This site on a Pichia CoA-binding domain-containing protein posed a mixed chemical problem: its hydrophobic side chains lay among charged residues and loop backbone, and covering such a surface means displacing water from polar groups too. The binder was a 64-residue helical minibinder. All structures and binding effects here were computed, and none was tested experimentally.

Target sequence: MFFAPGRKYAVLGASTNRGKFGNKILRWYINHKLPVKPINPSAEEVEGVKAYPTLNKYIEDLSISDEPIGVSVVTPPQVSFEMFKEVLEKRNADKIASIWFQPGSFDSKVVKYVIEKLGVSKDSVISNNDCILVSGEGKLRDEI

Starting binder: QNFYEEFENLSEEEKEKILQKHKEKYKKNGELSSMEEFQLYMILEKRYGKPPNKEEIIKLLLKQ

This is the structural model for those sequences.
Amino acid sequence: MFFAPGRKYAVLGASTNRGKFGNKILRWYINHKLPVKPINPSAEEVEGVKAYPTLNKYIEDLSISDEPIGVSVVTPPQVSFEMFKEVLEKRNADKIASIWFQPGSFDSKVVKYVIEKLGVSKDSVISNNDCILVSGEGKLRDEI
Amino acid sequence: QNFYEEFENLSEEEKEKILQKHKEKYKKNGELSSMEEFQLYMILEKRYGKPPNKEEIIKLLLKQ
Repeated sequence: MFFAPGRKYAVLGASTNRGKFGNKILRWYINHKLPVKPINPSAEEVEGVKAYPTLNKYIEDLSISDEPIGVSVVTPPQVSFEMFKEVLEKRNADKIASIWFQPGSFDSKVVKYVIEKLGVSKDSVISNNDCILVSGEGKLRDEI
Repeated sequence: QNFYEEFENLSEEEKEKILQKHKEKYKKNGELSSMEEFQLYMILEKRYGKPPNKEEIIKLLLKQ
């Protein structure tokens, strides 16, 4: 399951441009009152929320009592692969509970990597071209 | 070559052809794939002026 009670979230590929999907998805989380952080290589904040340049930087800021996070991925497959490789290299794999790949953000290589190397349960990885903007409310209701 | 940029760069005429293709599929089969729903979301959000949910996508599609 992608959602869980008390889970915090990240948007990998969040954008300051409100016309881009990375921004719309961040705003979706905000509007549904889900705790979320934008991951963006250069922005200090997005939509009034503190941004982090990498997933590892966000993970390092989590308290010891925080549960593993859910990640919405908007970046191209090569970019998301390198980000998850960095997570593994820093020994932060156990901090990722679930991954939602938006349409266009995945290929077989990155999906295999997050399941086989990063160790995210197959049942917690969405890579079927579901978009959170379309299906997120229904999935949130079903899983929380 | 971002998927979203390629779709956003389509002309309104090309988007209308996609919309009508999906409308005809829905009328015939009673369902759409996740990718088809996502494409309709992108078109209809701009036409409707606010983000539609899944049920609204179908209602708006049938009015087109």

Each trial modified the reference, meaning the best design up to that point.

## Trial 1: F38V and Y41F

F38V and Y41F, placed in the reference, shifted predicted binding very unfavorably. On binder helix 3, F38 had rested against target F21, P103 and C131, and Y41 against target L133 and V134. The variant could not be placed reliably on the target. Valine may have been too short to fill in for a ring, but the two replacements were not separated.

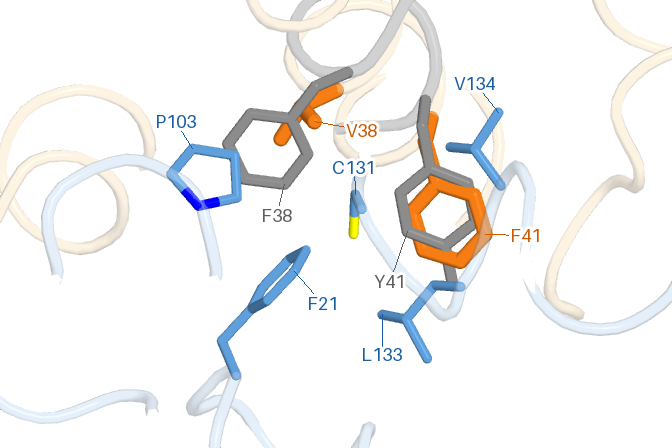
F38V and Y41F near target F21, P103, C131, L133 and V134, with old side chains gray, new ones orange and target residues blue. In every panel, a dashed line is a polar contact in that particular model; only those that persist from model to model count as bonds in the text.

## Trial 2: M35N

What M35N did to modeled binding was reduce it sharply. M35, on binder helix 3, had lain against target N129, and with asparagine no dependable binding arrangement emerged. Although its partner was polar, this position probably benefited from methionine's reach and nonpolar surface.

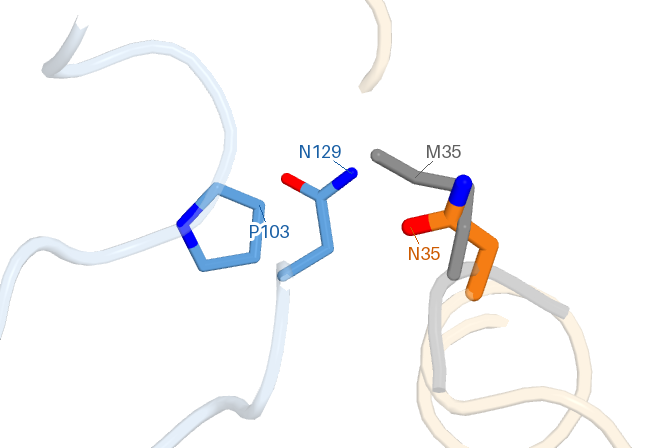
M35N beside target P103 and N129.

## Trial 3: E8Q

E8Q in the binder produced tighter predicted binding and became part of the reference. Neither side chain at this helix 1 position touched the target consistently, although binder Y4 gained packing against target K24. Removing the negative charge may have acted indirectly, through the helix or its electrostatic surroundings.

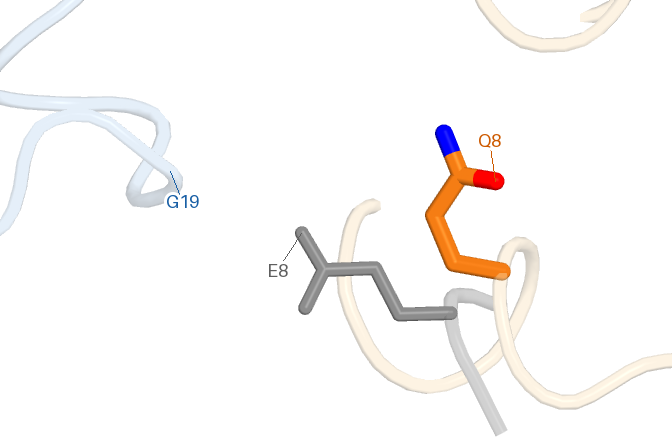
E8Q with target G19.

## Trial 4: Q1N and Y4F

Putting Q1N and Y4F into the reference left expected binding about where it was, and neither was kept. At the binder's N-terminus, Q1 had grazed target P76 and G104, whereas N1 met target F21 and hydrogen-bonded to the backbone of V74 and P103. Binder F4 retained tyrosine's packing against target F21 and K24. The new hydrogen bonds perhaps only repaid the cost of displacing water.

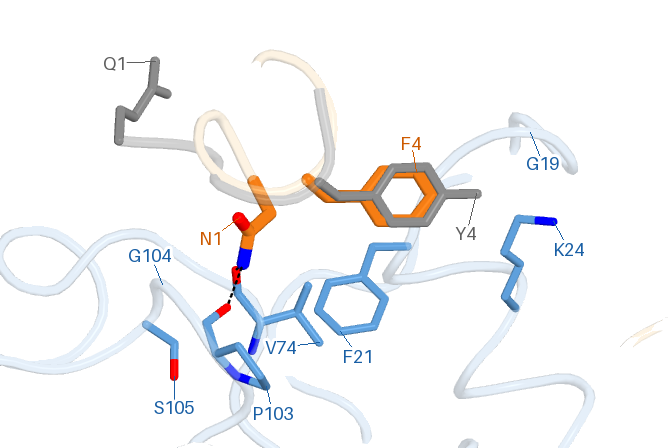
Q1N and Y4F among target residues including F21, K24, V74 and P103.

## Trial 5: Q1E and E45Q

The effect of Q1E with E45Q was to reduce predicted binding. Binder E1 found no lasting partner, while on helix 3 the salt bridge from E45 to target K24 became a hydrogen bond from Q45. Losing that charge pairing was a plausible cause, though the new N-terminal acid could have contributed.

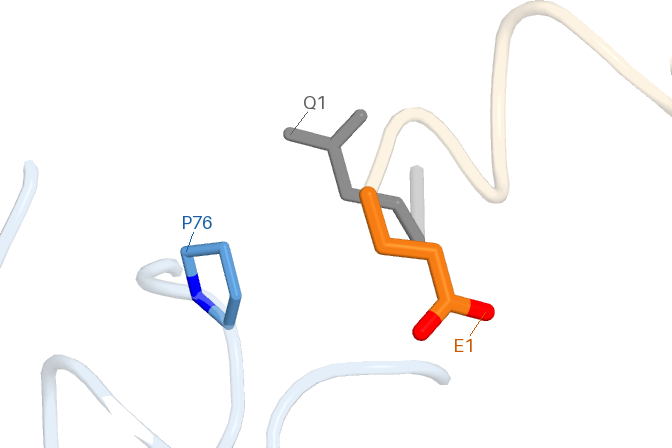
Q1E near target P76.

## Trial 6: F3L and E37L

Compared with the reference, F3L and E37L produced tighter modeled binding, and both were carried forward. On binder helix 1, L3 settled against target G104, where F3 had only brushed P103 and G104. Position 37 on helix 3 still just grazed target V134, and binder N53 gained a hydrogen bond to target E137. Leucine may have fitted the target loop better than a ring, or suited the nearby valine better than an acid.

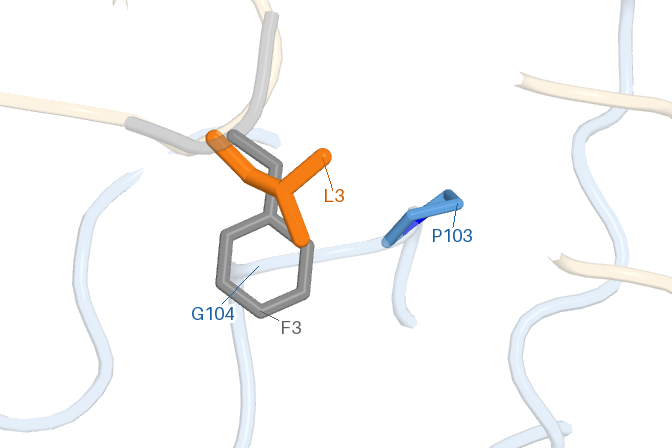
F3L beside target P103 and G104.

## Trial 7: Y41F and P52K

Y41F and P52K, introduced together, shifted predicted binding unfavorably. Binder F41 kept the packing against target L133 and V134, while loop residue K52 only skimmed that area. The binder lost the N53 hydrogen bond to target E137 and the K54 packing against target V134, and its K50 approached the likewise positive target R27. Removing a rigid proline may have rearranged the loop.

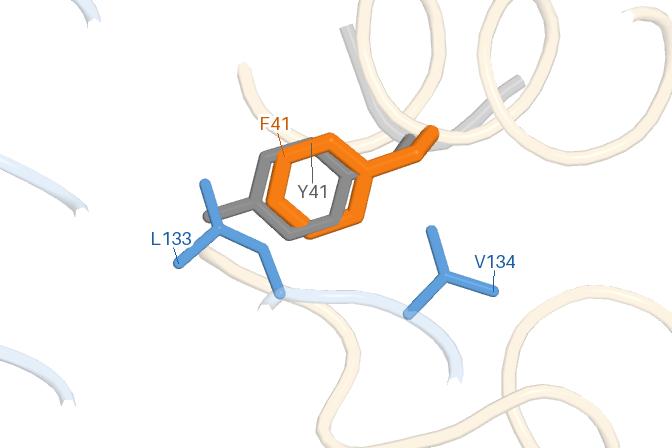
Y41F beside target L133 and V134.

## Trial 8: E24K

What E24K did to computed binding was essentially nothing, so the reference stood. This position on binder helix 2 had no persistent target contact with either charge, which probably explained the tolerance.

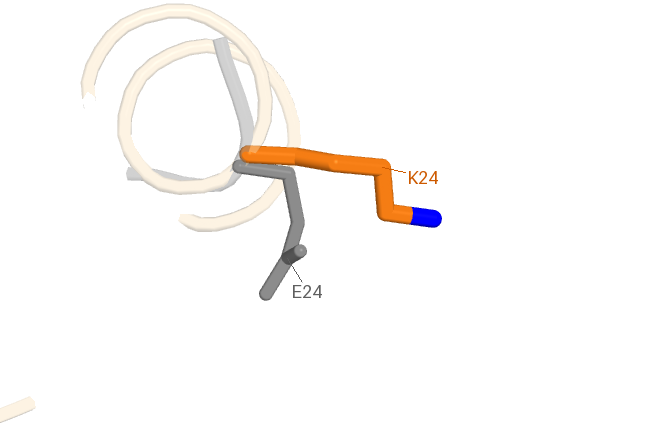
Binder E24K, with no target residue close enough to draw.

## Trial 9: E5G and F38L

E5G and F38L produced looser predicted binding than the reference. Glycine removed the salt bridge from binder helix 1 to target K20, while L38 still reached target F21, P103 and C131. Binder M35 and L37 gained packing against target P103 and V134, respectively, but L3 lost its hold on target G104. The missing charge, a more flexible helix or the smaller side chain at 38 could each have mattered.

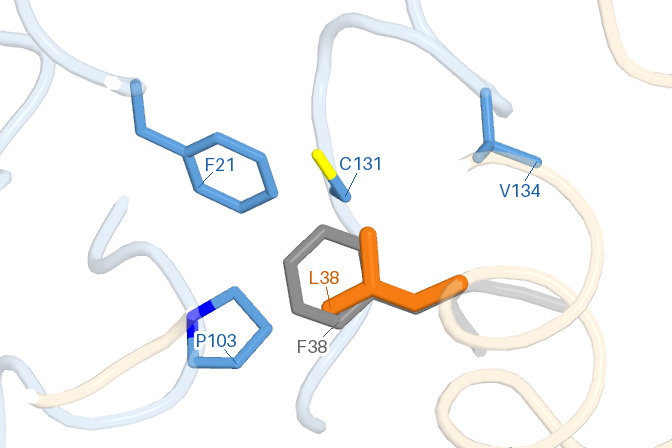
F38L among target F21, P103, C131 and V134.

## Trial 10: Y4K and K54Q

Placed in the reference, Y4K and K54Q moved modeled binding steeply downward. Binder K4 still met target F21 and added a hydrogen bond to the P103 backbone, but left target K24. On binder helix 4, Q54 preserved the packing and backbone hydrogen bond with target V134.

Binder Y41 and M42 gained contact with target F21, while the L3 packing and E5 salt bridge disappeared. A lysine near target K20 and K24 may have unsettled helix 1 through repulsion, though K54Q could not be excluded.

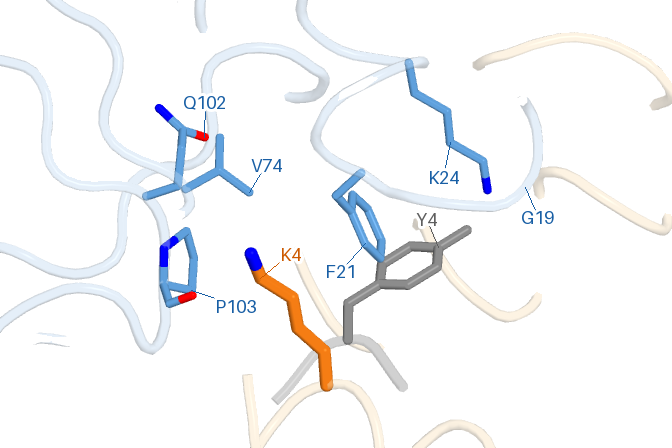
Y4K among target residues including F21, K24 and P103.

## Trial 11: K54R and I57L

What K54R with I57L did to predicted binding was reduce it greatly. Both residues on binder helix 4 still lay against target V134, and the backbone hydrogen bond from position 54 survived. The contacts did not explain why such conservative replacements cost so much.

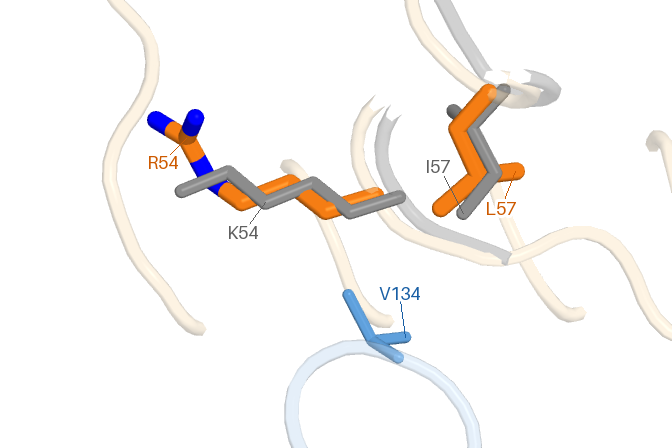
K54R and I57L around target V134.

## Trial 12: E5F and N53G

E5F and N53G in the binder produced much looser expected binding. Position 5 lost its salt bridge to target K20, and loop position 53 its hydrogen bond to target E137. Binder Y4 and K54 also stopped packing against target K24 and V134, respectively. Neither new residue offered a polar side chain, so two separate parts of the interface probably weakened at once.

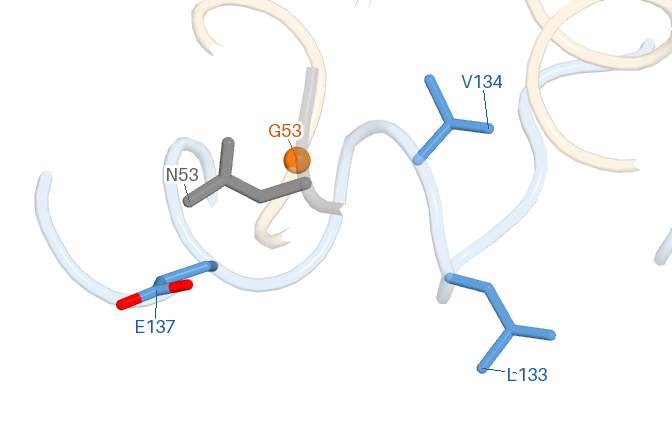
N53G near target L133, V134 and E137.

## Trial 13: F38H and K54Y

Adding F38H and K54Y to the reference shifted predicted binding strongly for the worse. No reliable complex emerged, leaving the new contacts unknown. Polar histidine may have suited the patch of target F21, P103 and C131 poorly, or tyrosine may have crowded target V134.

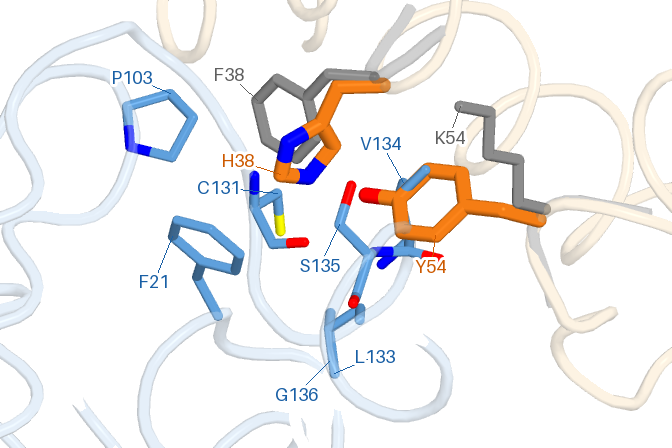
The F38H and K54Y variant laid onto the earlier design's pose, with target residues including F21, P103, C131 and V134.

## Trial 14: L3E and E55Q

Relative to the reference, L3E with E55Q reduced modeled binding substantially. Binder position 3 lost its packing against target G104, and position 55 on helix 4 its faint contact with target R141. Glutamate likely preferred water to the uncharged target loop, while neutralizing E55 may have removed a longer-range attraction.

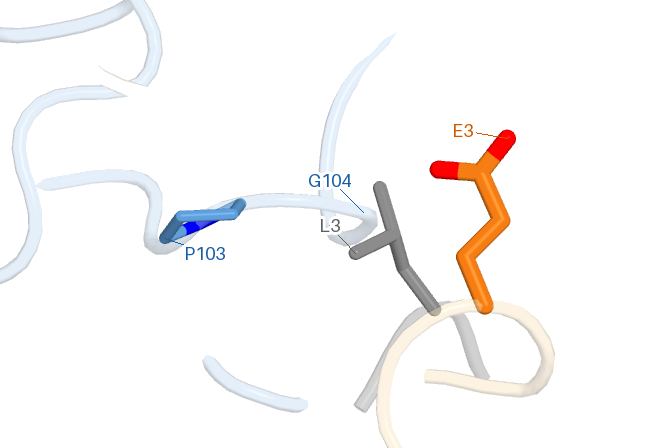
L3E beside target P103 and G104.

## Trial 15: S34G and Y41F

S34G and Y41F produced tighter predicted binding, and both entered the reference. On binder helix 3, S34 had packed against target N129 and D130 and hydrogen-bonded to D130, whereas G34 only brushed that loop. Binder F41 stayed against target L133 and V134, and L37 gained packing against V134.

Removing the serine side chain may have let the helix settle differently. Y41F had also appeared in two losing pairs, which suggested that its partners mattered and left its own effect unresolved.

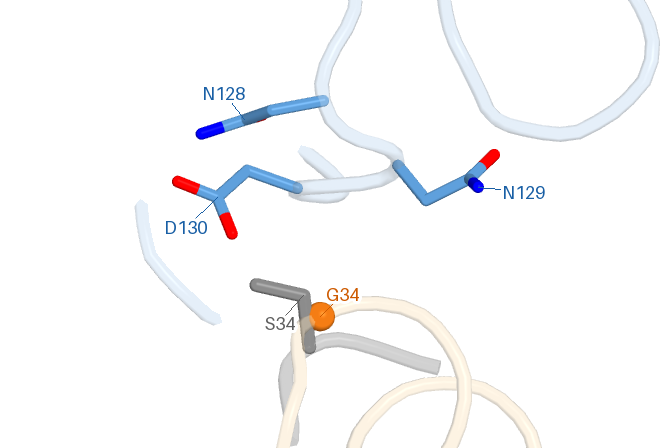
S34G near target N128, N129 and D130.

## Trial 16: F41A and E45A

F41A and E45A, placed in the reference, shifted computed binding very unfavorably. Binder A41 scarcely reached target V134 and no longer met L133, while A45 could not bridge to target K24. The binder moved, and its K54 lost packing against target V134. Helix 3 had apparently given up both hydrophobic and electrostatic support.

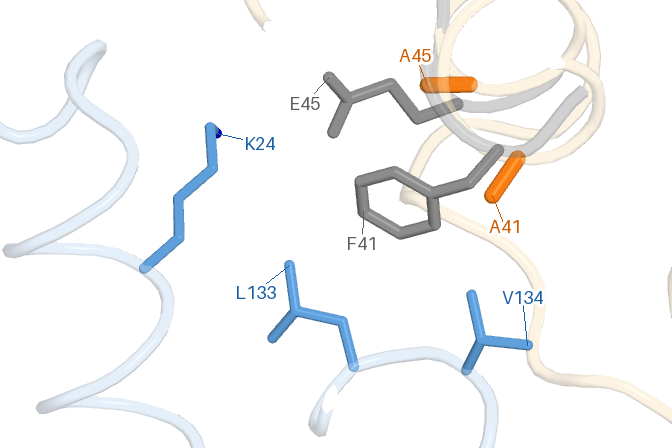
F41A and E45A with target K24, L133 and V134.

## Trial 17: N29T and I57V

What N29T with I57V did to predicted binding was reduce it. Position 29 on binder helix 2 had no stable target contact either way. The shorter V57 only grazed target V134, and binder L37 and K54 lost their packing there too. This pointed toward I57V, without ruling out an indirect effect of N29T.

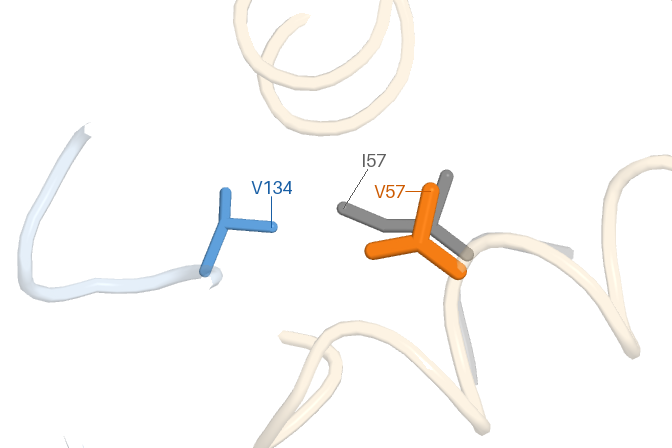
I57V beside target V134.

## The final design and what the predictions favored

The best design carried F3L, E8Q, S34G, E37L and Y41F. It had a confidently modeled interface and was predicted to bind far better than the starting binder.

Final binder: QNLYEEFQNLSEEEKEKILQKHKEKYKKNGELSGMELFQLFMILEKRYGKPPNKEEIIKLLLKQ

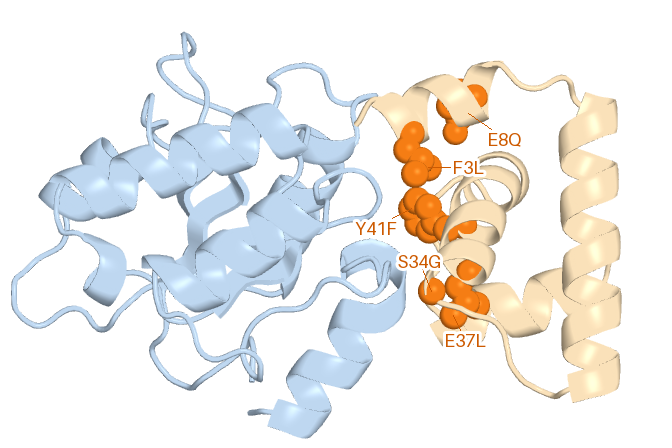
The final complex, with the target pale blue, the binder pale orange and side chains that differ from the start as orange spheres.

The predictions favored a hydrophobic center: binder F38 against target F21, P103 and C131, an aromatic ring at binder 41 over target L133 and V134, and binder L37, K54 and I57 gathered around V134, with K54 also bonding backbone to backbone. Alongside these, they favored leucine at binder 3 against target P103 and G104, an aromatic at 4 against target F21 and K24, and methionine at 35 against target N129.

For the target's charges, the preferred pattern was acids at binder 5 and 45 facing target K20 and K24, and a hydrogen bond donor at 53 facing target E137. Neutral glutamine was favored at binder 8, and glycine at 34 in combination with F41.

The changes to avoid were shortening the central packing side chains, making binder 3, 35 or 38 polar, putting a positive charge at 4, and removing the salt bridges. Most of these preferences came from paired replacements, so they were firmer for the combinations than for any one residue.